# Designing a minibinder against FliS, one substitution at a time

The target is the flagellar export chaperone FliS from Micrococcales, shown here as a sequence that may be one domain of the protein.

Target sequence: MSASPARLLVMLYDRLLLDLARAQTAQQSESWEVARENLLHAQDIIGELAGSLNVDAWDGAQNLLGIYNYTGTALMNANIYRNVELTRECITILEPLRQSWHDAAAQPLASAPIGHLGTLA

The binder is an 88-residue minibinder.

Starting binder sequence: DDDDDDDEEEEEEEEEEKIARKIAKKFIRALKKAIEIIEKRVAENDDDDESAEESEGAQKDLKAFLEAVENIDDAASFVLLLLLLIFR

Computed backbone of the complex, before any changes:
């Protein structure tokens, strides 16, 4: 089973935001074990995103890496200090990025091999 | 009836570029908003550090990227670049 890079990115972000929504709901209902479970999984996804980020591909990638580092730390603190506002802040930061990846993945070029794109001329 | 050009002479190439440019601008705006949120939180927690000045520099850089995207000739290549951000 093979997935395109764009599909994998979208899947990771979809699961990340699902984890955060579940954590937020759990925090609001004081279901702290459920909140911890989802926050740790979200941190795991953020770590994977940060670790696989190609920071040399674009100057703005450093800003994206900084966002991943900030939100990873914020979710750790949201878990430790049971702070739902930090979880909500991370959702506010990450949801627009998720939408952008969905939009990019819907483009025809997202499915084309890079060599094919370069030979269209 | 005049919301967009109805010339059906295969302007799909230009439409594809417009869509890609819109996606690129939306992505850069999302980054800028994220940095604004982070700057605000950092400023609330650190009163004396230089982080507010560095965050202002990051916002200026993202604003410049947003302006450059409006002039980009090859927005499809920028969308492809987004795919490469994840894997090497």
């Amino acid at each position: 089973m093979s997935a395109s890079p764009a599909r994998l990115l979208v899947m990771l972000y979809d699961r990340l935001l699902l984890d955060l929504a579940r954590a937020q709901t759990a925090q609001q209902s004081e279901s702290w074990e459920v909140a911890r479970e989802n926050l740790l999984h979200a941190q795991d996804i953020i770590g994977e995103l940060a670790g696989s980020l190609n920071v040399d591909a674009w100057d703005g990638a450093q800003n994206l890496l900084g966002i991943y580092n900030y939100t990873g730390t914020a979710l750790m603190n949201a878990n430790i200090y049971r702070n739902v506002e930090l979880t909500r802040e991370c959702i506010t930061i990450l949801e627009p990025l998720r939408q952008s990846w969905h939009d990019a993945a819907a483009q025809p070029l997202a499915s084309a091999p890079i060599g094919h794109l370069g030979t269209l001329a | 009836d005049d919301d967009d050009d109805d010339d059906e002479e295969e302007e799909e190439e230009e439409e594809e570029e417009k869509i890609a440019r819109k996606i690129a601008k939306k992505f850069i705006r999302a980054l800028k908003k994220a940095i604004e949120i982070i700057e605000k939180r950092v400023a609330e927690n650190d009163d004396d550090d230089e982080s507010a000045e560095e965050s202002e520099g990051a916002q200026k850089d993202l604003k410049a990227f947003l302006e450059a995207v409006e002039n980009i000739d090859d927005a499809a290549s920028f969308v492809l670049l987004l795919l490469l951000l994840i894997f090497r």

No binding was measured for anything below: the structures and the effects on binding are all computed predictions.

## I23Y and L31V

Both substitutions fell on the binder's first helix. Ile23 lay against the target's Asp103, Ala104 and Gln107, while Leu31 touched the target's Trp58, Leu64 and Leu97.

Predicted binding to the target after I23Y and L31V was reduced, tentatively. The starting design remained the best so far. The model could not settle on a reliable placement for this candidate, so its new contacts can't be read. Tyrosine is bulkier than isoleucine and may have crowded its neighbors, but the pair can't be separated.

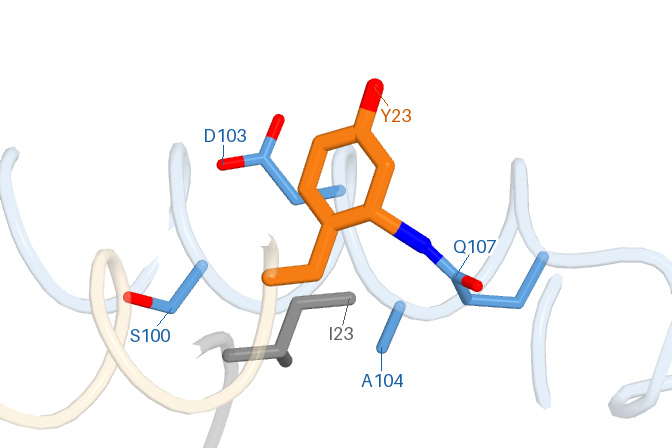
Close-up of I23Y, with the old side chain in gray, the new one in orange and the target's Ser100, Asp103, Ala104 and Gln107 in blue. Dashes in these pictures mark polar contacts in a single prediction; the description keeps to bonds found in a majority of the models.

## R41Q and L85Y

Arg41, on the binder's first helix, rested on the target's Tyr70 and formed a salt bridge with its Glu89. Leu85, on the third helix, sat against the target's Leu53, Trp58 and Ala61, and its backbone hydrogen-bonded to the backbone of the target's Asn54.

Carrying R41Q and L85Y, the binder was predicted to be impaired in binding relative to the best design so far, which was kept. Again the modelled complex was too uncertain to give contacts. One plausible problem is the extra bulk of tyrosine where leucine had been close to three target residues.

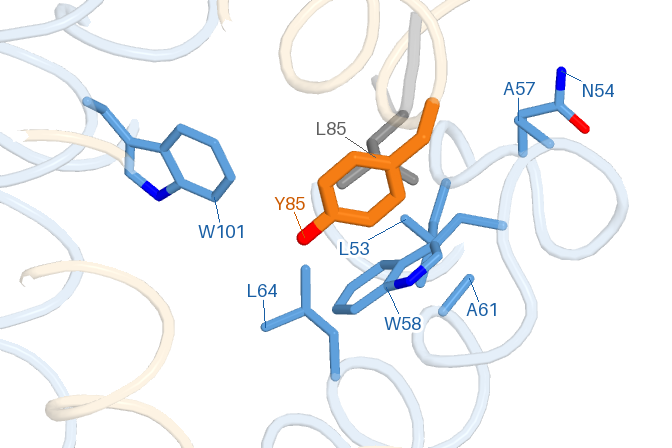
Close-up of L85Y beside the target's Leu53, Asn54, Ala57, Trp58, Ala61, Leu64 and Trp101.

## K26R and V79W

Lys26, on the binder's first helix, made a salt bridge with the target's Asp103. Val79, on the third helix, touched the target's Gln107.

K26R and V79W together appeared detrimental to binding, according to the prediction, and the candidate was set aside. No dependable arrangement of the two chains emerged. Arginine keeps lysine's positive charge, so a lost charge can't be the explanation. Tryptophan is far larger than valine and may not have fitted.

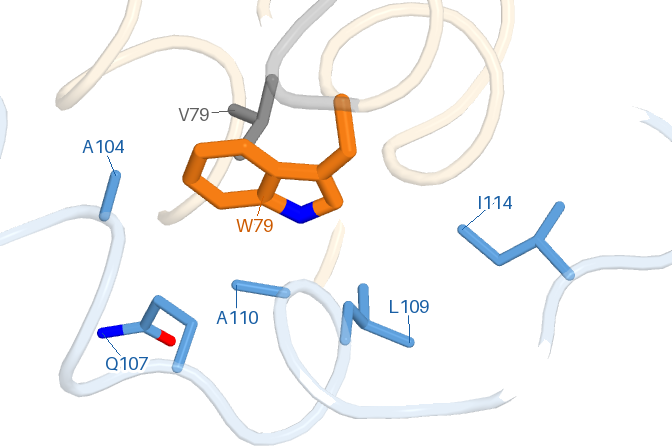
Close-up of V79W near the target's Ala104, Gln107, Leu109, Ala110 and Ile114.

## K26Y and L31F

This candidate returned to two positions on the binder's first helix. Lys26 still had its salt bridge with the target's Asp103, and Leu31 still lay among the target's Trp58, Leu64 and Leu97.

Predicted binding to the target after K26Y and L31F was reduced, tentatively, so the starting design stayed in place. The new side chains could not be positioned with confidence. Phenylalanine is larger than leucine and valine is smaller, and both fell short at position 31, each time with a partner. Leucine's size may matter here.

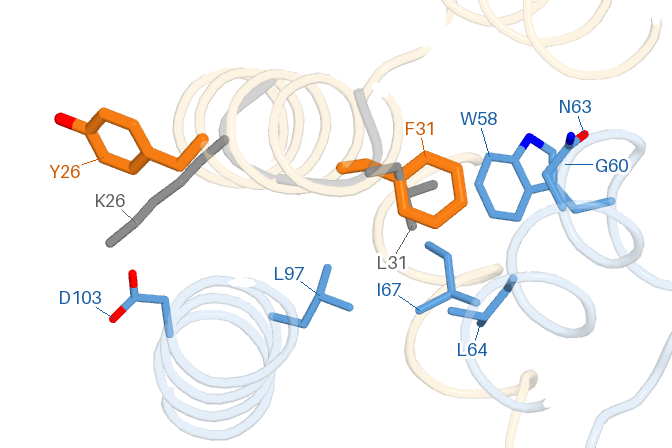
Close-up of L31F and K26Y with the target's Trp58, Gly60, Asn63, Leu64, Ile67, Leu97 and Asp103.

## I37L and L84V

Ile37, on the binder's first helix, contacted the target's Glu89, Thr92 and Ile93. Leu84, on the third helix, made only marginal contact with the target's Asn54 and Ile114.

Carrying I37L and L84V, the binder was predicted to be impaired in binding relative to the best design so far. It was not carried forward. Both changes swap one greasy side chain for another, and leucine is the same size as isoleucine. With no trustworthy pose to inspect, the contacts don't explain the result.

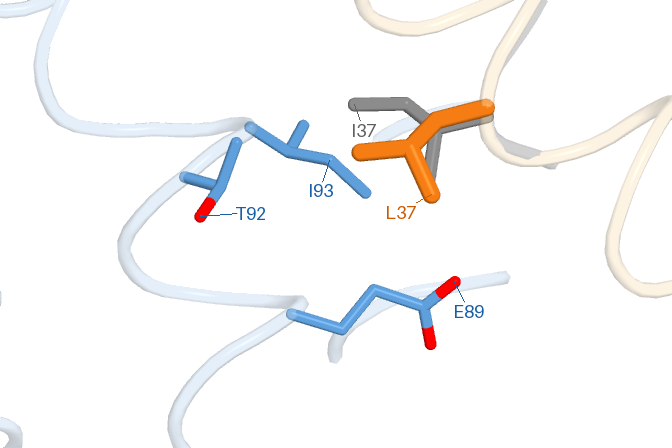
Close-up of I37L facing the target's Glu89, Thr92 and Ile93.

## E54R and A68E

Glu54 and Ala68 both sit on the binder's second helix, and neither had a lasting contact with the target. The first substitution reversed a charge; the second added one.

E54R and A68E together appeared beneficial to binding, by prediction, and this candidate became the best design so far. Neither new side chain settled against the target. Elsewhere, the binder's Phe65 gained contact with the target's Gly60, while Leu80 lost the target's Leu117. These small shifts don't account for the gain.

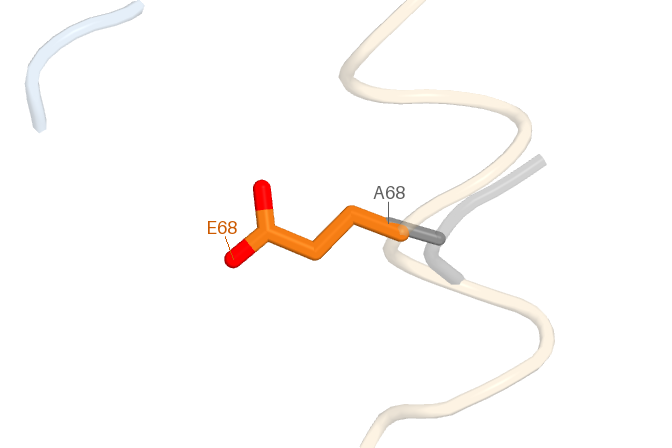
Close-up of A68E, where no target residue is close enough to be drawn.

## F87V

Phe87 lies in the loop at the binder's C-terminal end. Its ring touched the target's Pro5 and Leu8, and its backbone hydrogen-bonded to the backbone of the target's Ser52.

Predicted binding to the target after F87V was about unchanged, tentatively, and the best design so far stayed as it was. Val87 kept Pro5 but lost Leu8 and the backbone bond to Ser52, and the binder's Leu81 lost its contact with the target's Trp58. The lost contact with Leu8 fits valine's smaller size, though the contacts don't show why these losses cost so little.

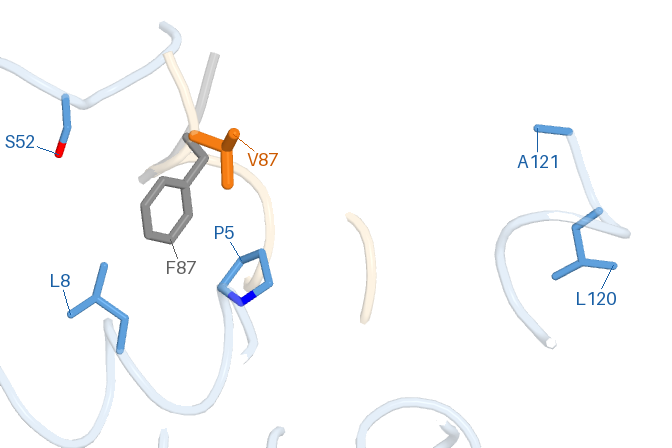
Close-up of F87V by the target's Pro5, Leu8, Ser52, Leu120 and Ala121.

## R41D, F78Y and R88Y

Arg41 again paired with the target's Glu89 and rested on Tyr70. Phe78, on the binder's third helix, lay against the target's Trp58, and Arg88, the last residue of the binder, touched the target's Asn54.

Carrying R41D, F78Y and R88Y, the binder was predicted to be strongly impaired in binding relative to the best design so far, and it was dropped. No credible interface could be modelled. Aspartate would put a negative charge where arginine had met the negative Glu89, a likely source of repulsion, though three changes share the result.

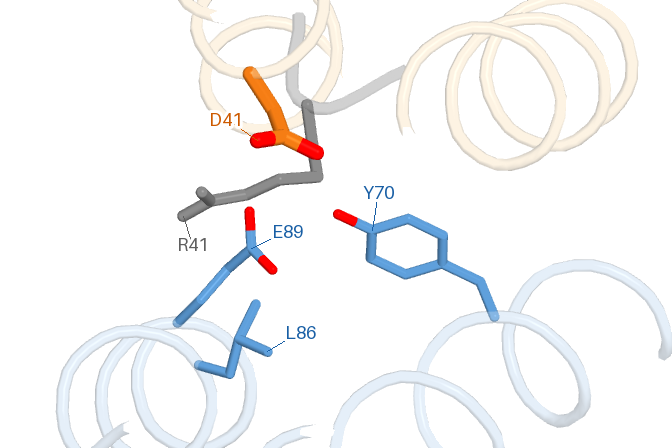
Close-up of R41D opposite the target's Tyr70, Leu86 and Glu89.

## I86Q

Ile86, near the end of the binder's third helix, contacted the target's Leu9.

I86Q appeared beneficial to binding, according to the prediction, and was carried forward. As the only change, it can be judged by itself. Gln86 kept Leu9 and added the target's Leu49 and Tyr68. Its side chain hydrogen-bonded to the backbone of Leu49 and to Ser52 and Tyr68, and its own backbone bonded to Ser52. A polar side chain probably suits this spot because it can satisfy polar groups that isoleucine cannot.

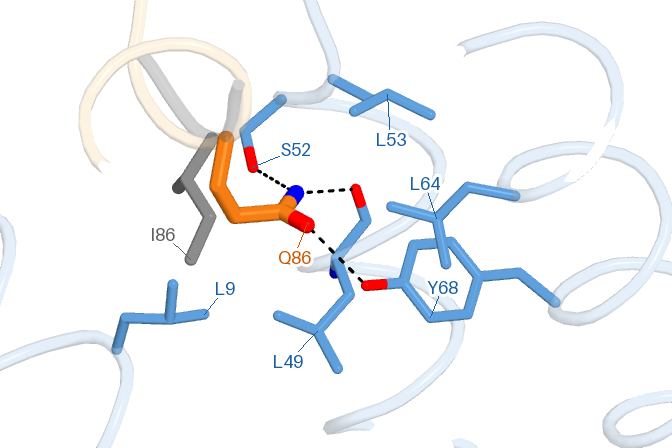
Close-up of I86Q among the target's Leu9, Leu49, Ser52, Leu53, Leu64 and Tyr68.

## D74N, F78M and L85M

Asp74, in a binder loop, had no steady target contact. Phe78 lay on the target's Trp58. Leu85 touched the target's Leu53, Ala57, Trp58 and Ala61, with its backbone bonded to that of Asn54.

Predicted binding to the target after D74N, F78M and L85M was greatly reduced, tentatively. The I86Q design remained the best so far. Met85 kept the backbone bond, Ala57 and Trp58, but lost Leu53 and Ala61. Met78 lost Trp58 altogether, and replacing an aromatic ring there may have contributed to the drop.

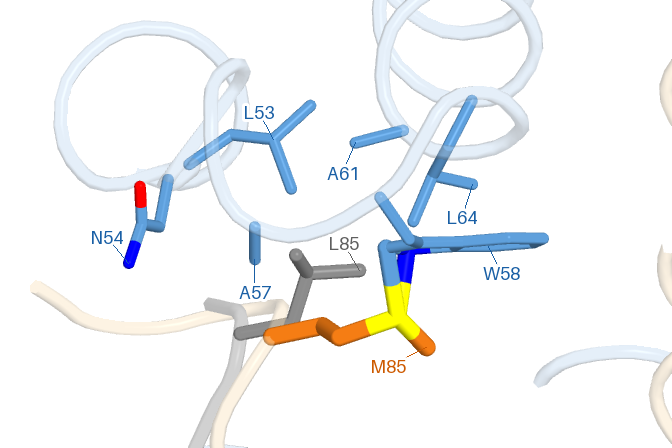
Close-up of L85M with the target's Leu53, Asn54, Ala57, Trp58, Ala61 and Leu64.

## R41H

Arg41, on the binder's first helix, held its salt bridge with the target's Glu89.

Carrying R41H, the binder was predicted to be about unchanged in binding relative to the best design so far, so arginine was retained. His41 touched the target's Tyr70 and Glu89 and hydrogen-bonded to Glu89. That polar link may have made up for the lost salt bridge.

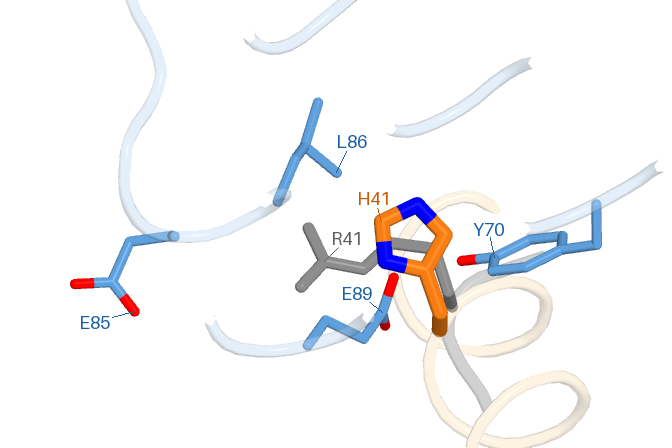
Close-up of R41H near the target's Tyr70, Glu85, Leu86 and Glu89.

## K26Y and L85A

Lys26 made its salt bridge with the target's Asp103. Leu85 sat against the target's Leu53, Ala57, Trp58 and Ala61, and held the backbone bond to Asn54.

K26Y and L85A together appeared beneficial to binding, by prediction, and the pair was carried forward. Tyr26 gave up the salt bridge and lay against the target's Pro96 and Ser100. Ala85 kept only the backbone bond. The binder's Glu16 now touched the target's Pro108, and its Leu82 met Trp101. Tyrosine's ring may suit Pro96, but K26Y had fallen short alongside L31F, so its own share is unknown.

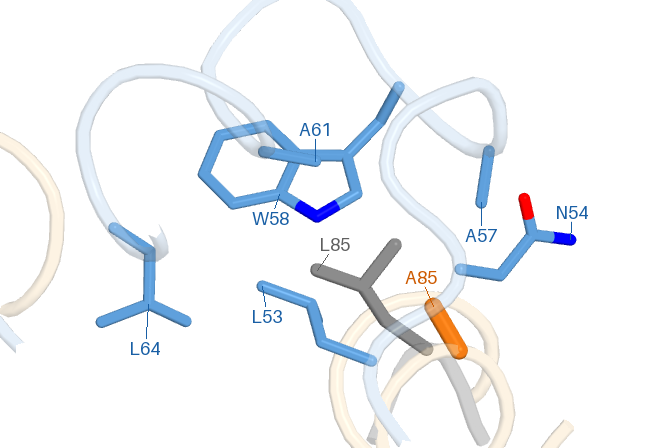
Close-up of L85A beside the target's Leu53, Asn54, Ala57, Trp58, Ala61 and Leu64.

## I37V, L81G and L83I

Ile37 contacted the target's Glu89 and Ile93. On the binder's third helix, Leu81 only grazed the target's Ala57 and Trp58, while Leu83 lay against Ala6, Trp101 and Ala104.

Predicted binding to the target after I37V, L81G and L83I was greatly reduced, tentatively, and the candidate was rejected. Val37 kept both contacts, and Ile83 lost only Ala6. Gly81 has no side chain and tends to loosen helices, which may have hurt, but the modest contact changes don't explain so large a drop.

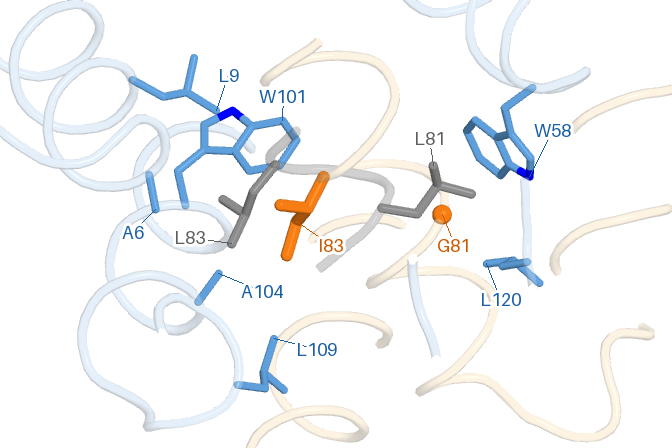
Close-up of L83I and L81G with the target's Ala6, Leu9, Trp58, Trp101, Ala104, Leu109 and Leu120.

## E16L, A64D and F65L

Glu16, at the start of the binder's first helix, touched the target's Pro108. On the second helix, Ala64 had no steady target contact and Phe65 lay against the target's Trp58 and Asp59.

Carrying E16L, A64D and F65L, the binder was predicted to be improved in binding relative to the best design so far, and it took that place. Leu16 stayed on Pro108, Asp64 remained free of the target, and Leu65 kept Trp58 but lost Asp59. The binder's Ile19 gained Gln107. A greasy leucine probably suits Pro108 better than a charged glutamate, though the three effects are not separated.

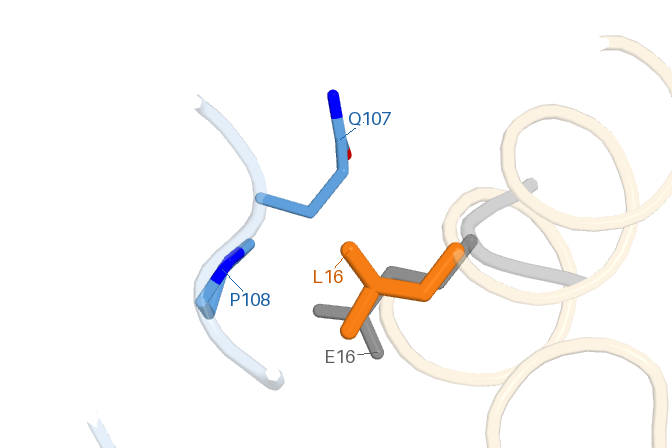
Close-up of E16L at the target's Gln107 and Pro108.

## L62A and R88N

Leu62, on the binder's second helix, contacted the target's Asn63. Arg88 touched the target's Asn54, and its backbone bonded to that of Ser52.

L62A and R88N together appeared strongly detrimental to binding, according to the prediction, so the best design so far was kept. The whole binder shifted on the target. Ala62 met Ile67 instead of Asn63, Asn88 lost the backbone bond to Ser52, and the binder's Phe27 lost Trp58 and Ser100. Alanine's smaller size may have helped unseat the binder.

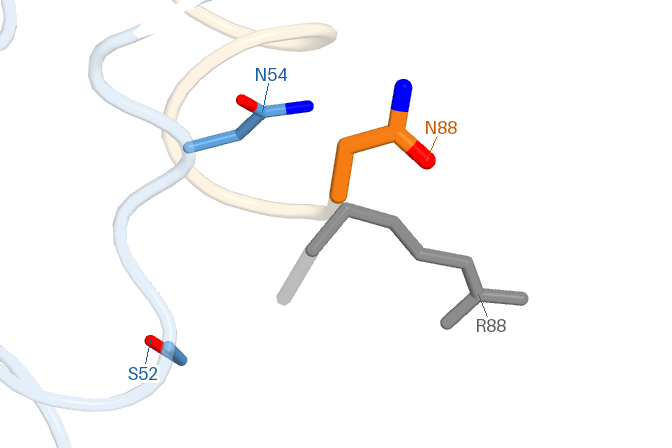
Close-up of R88N by the target's Ser52 and Asn54.

## A34T and L81T

Ala34, on the binder's first helix, lay against the target's Ile67 and Ile93. Leu81 had its slight contact with the target's Ala57 and Trp58.

Predicted binding to the target after A34T and L81T was greatly reduced, tentatively, and neither change was kept. The model offered no firm interface to examine. Threonine is larger and more polar than alanine, a doubtful match for two isoleucines.

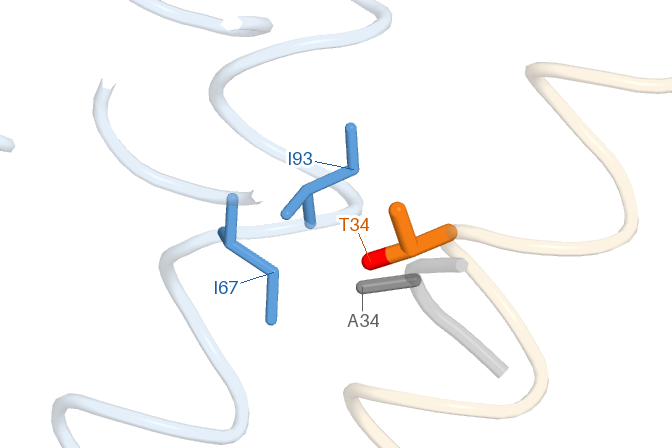
Close-up of A34T between the target's Ile67 and Ile93.

## L81F and R88K

Leu81 was again at the edge of the target's Ala57 and Trp58. Arg88 held its backbone bond to Ser52 and its contact with Asn54.

Carrying L81F and R88K, the binder was predicted to be strongly impaired in binding relative to the best design so far, which was left unchanged. The placement was again unreliable. Lysine preserves arginine's positive charge, so charge alone can't explain the drop, and the available contacts don't either.

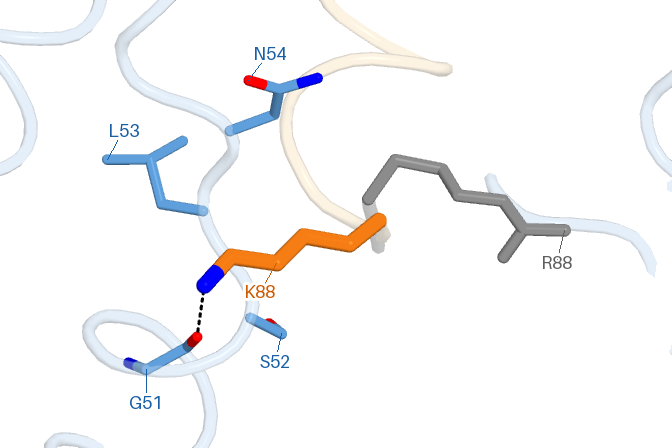
Close-up of R88K near the target's Gly51, Ser52, Leu53 and Asn54.

## The overall best design

The overall best was the candidate that added E16L, A64D and F65L to the earlier gains: E54R, A68E, I86Q, K26Y and L85A. Its predicted binding was far better than the starting design's.

Best binder sequence: DDDDDDDEEEEEEEELEKIARKIAKYFIRALKKAIEIIEKRVAENDDDDESAERSEGAQKDLKDLLEEVENIDDAASFVLLLLLAQFR

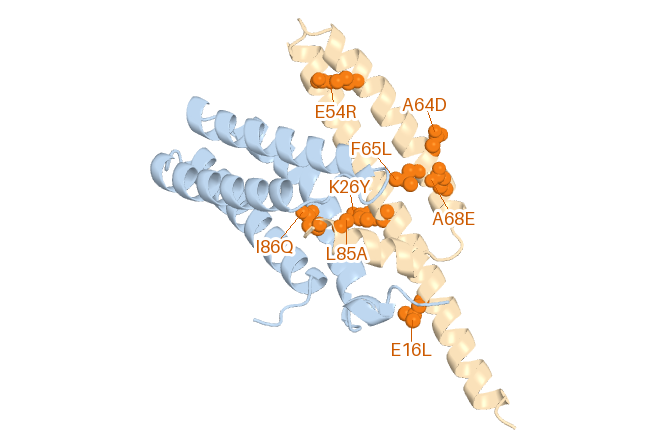
The whole final complex, with the target in pale blue, the binder in pale orange and the side chains that differ from the start as orange spheres.

## What this target wants from a binder

The predictions favor a largely greasy first helix. Binder positions 23, 31 and 37 meet the target through Ile, Leu and Ile, and every replacement tried there did worse, though always in company. Ala34 appears to need to stay small and apolar beside the target's Ile67 and Ile93. At position 16, leucine looks suited to Pro108, and at 26, tyrosine can work against Pro96 and Ser100 despite one poor result in another pairing.

The clearest lesson is at position 86: glutamine is favored, because it reaches the target's Leu49, Ser52 and Tyr68 with hydrogen bonds. At position 41, arginine or histidine can serve Glu89, while a negative charge is best avoided.

On the third helix, the predictions favor keeping Phe78 against Trp58 and a small residue at 85, where alanine did well and tyrosine and methionine did not, all in combinations. Leu81 deserves caution: glycine, threonine and phenylalanine each appeared in a much weaker candidate, although leucine hardly meets the target. Arg88 also looks worth keeping, since tyrosine, asparagine and lysine all came with large losses. Phe87 seems more forgiving, as valine was about as good.

On the second helix, Leu62 looks worth keeping near Asn63, and leucine is acceptable at 65 against Trp58. One loose end is the binder's Glu68, whose negative charge lies near the target's Asp59. It arrived in a favorable pair, but its own effect was never isolated.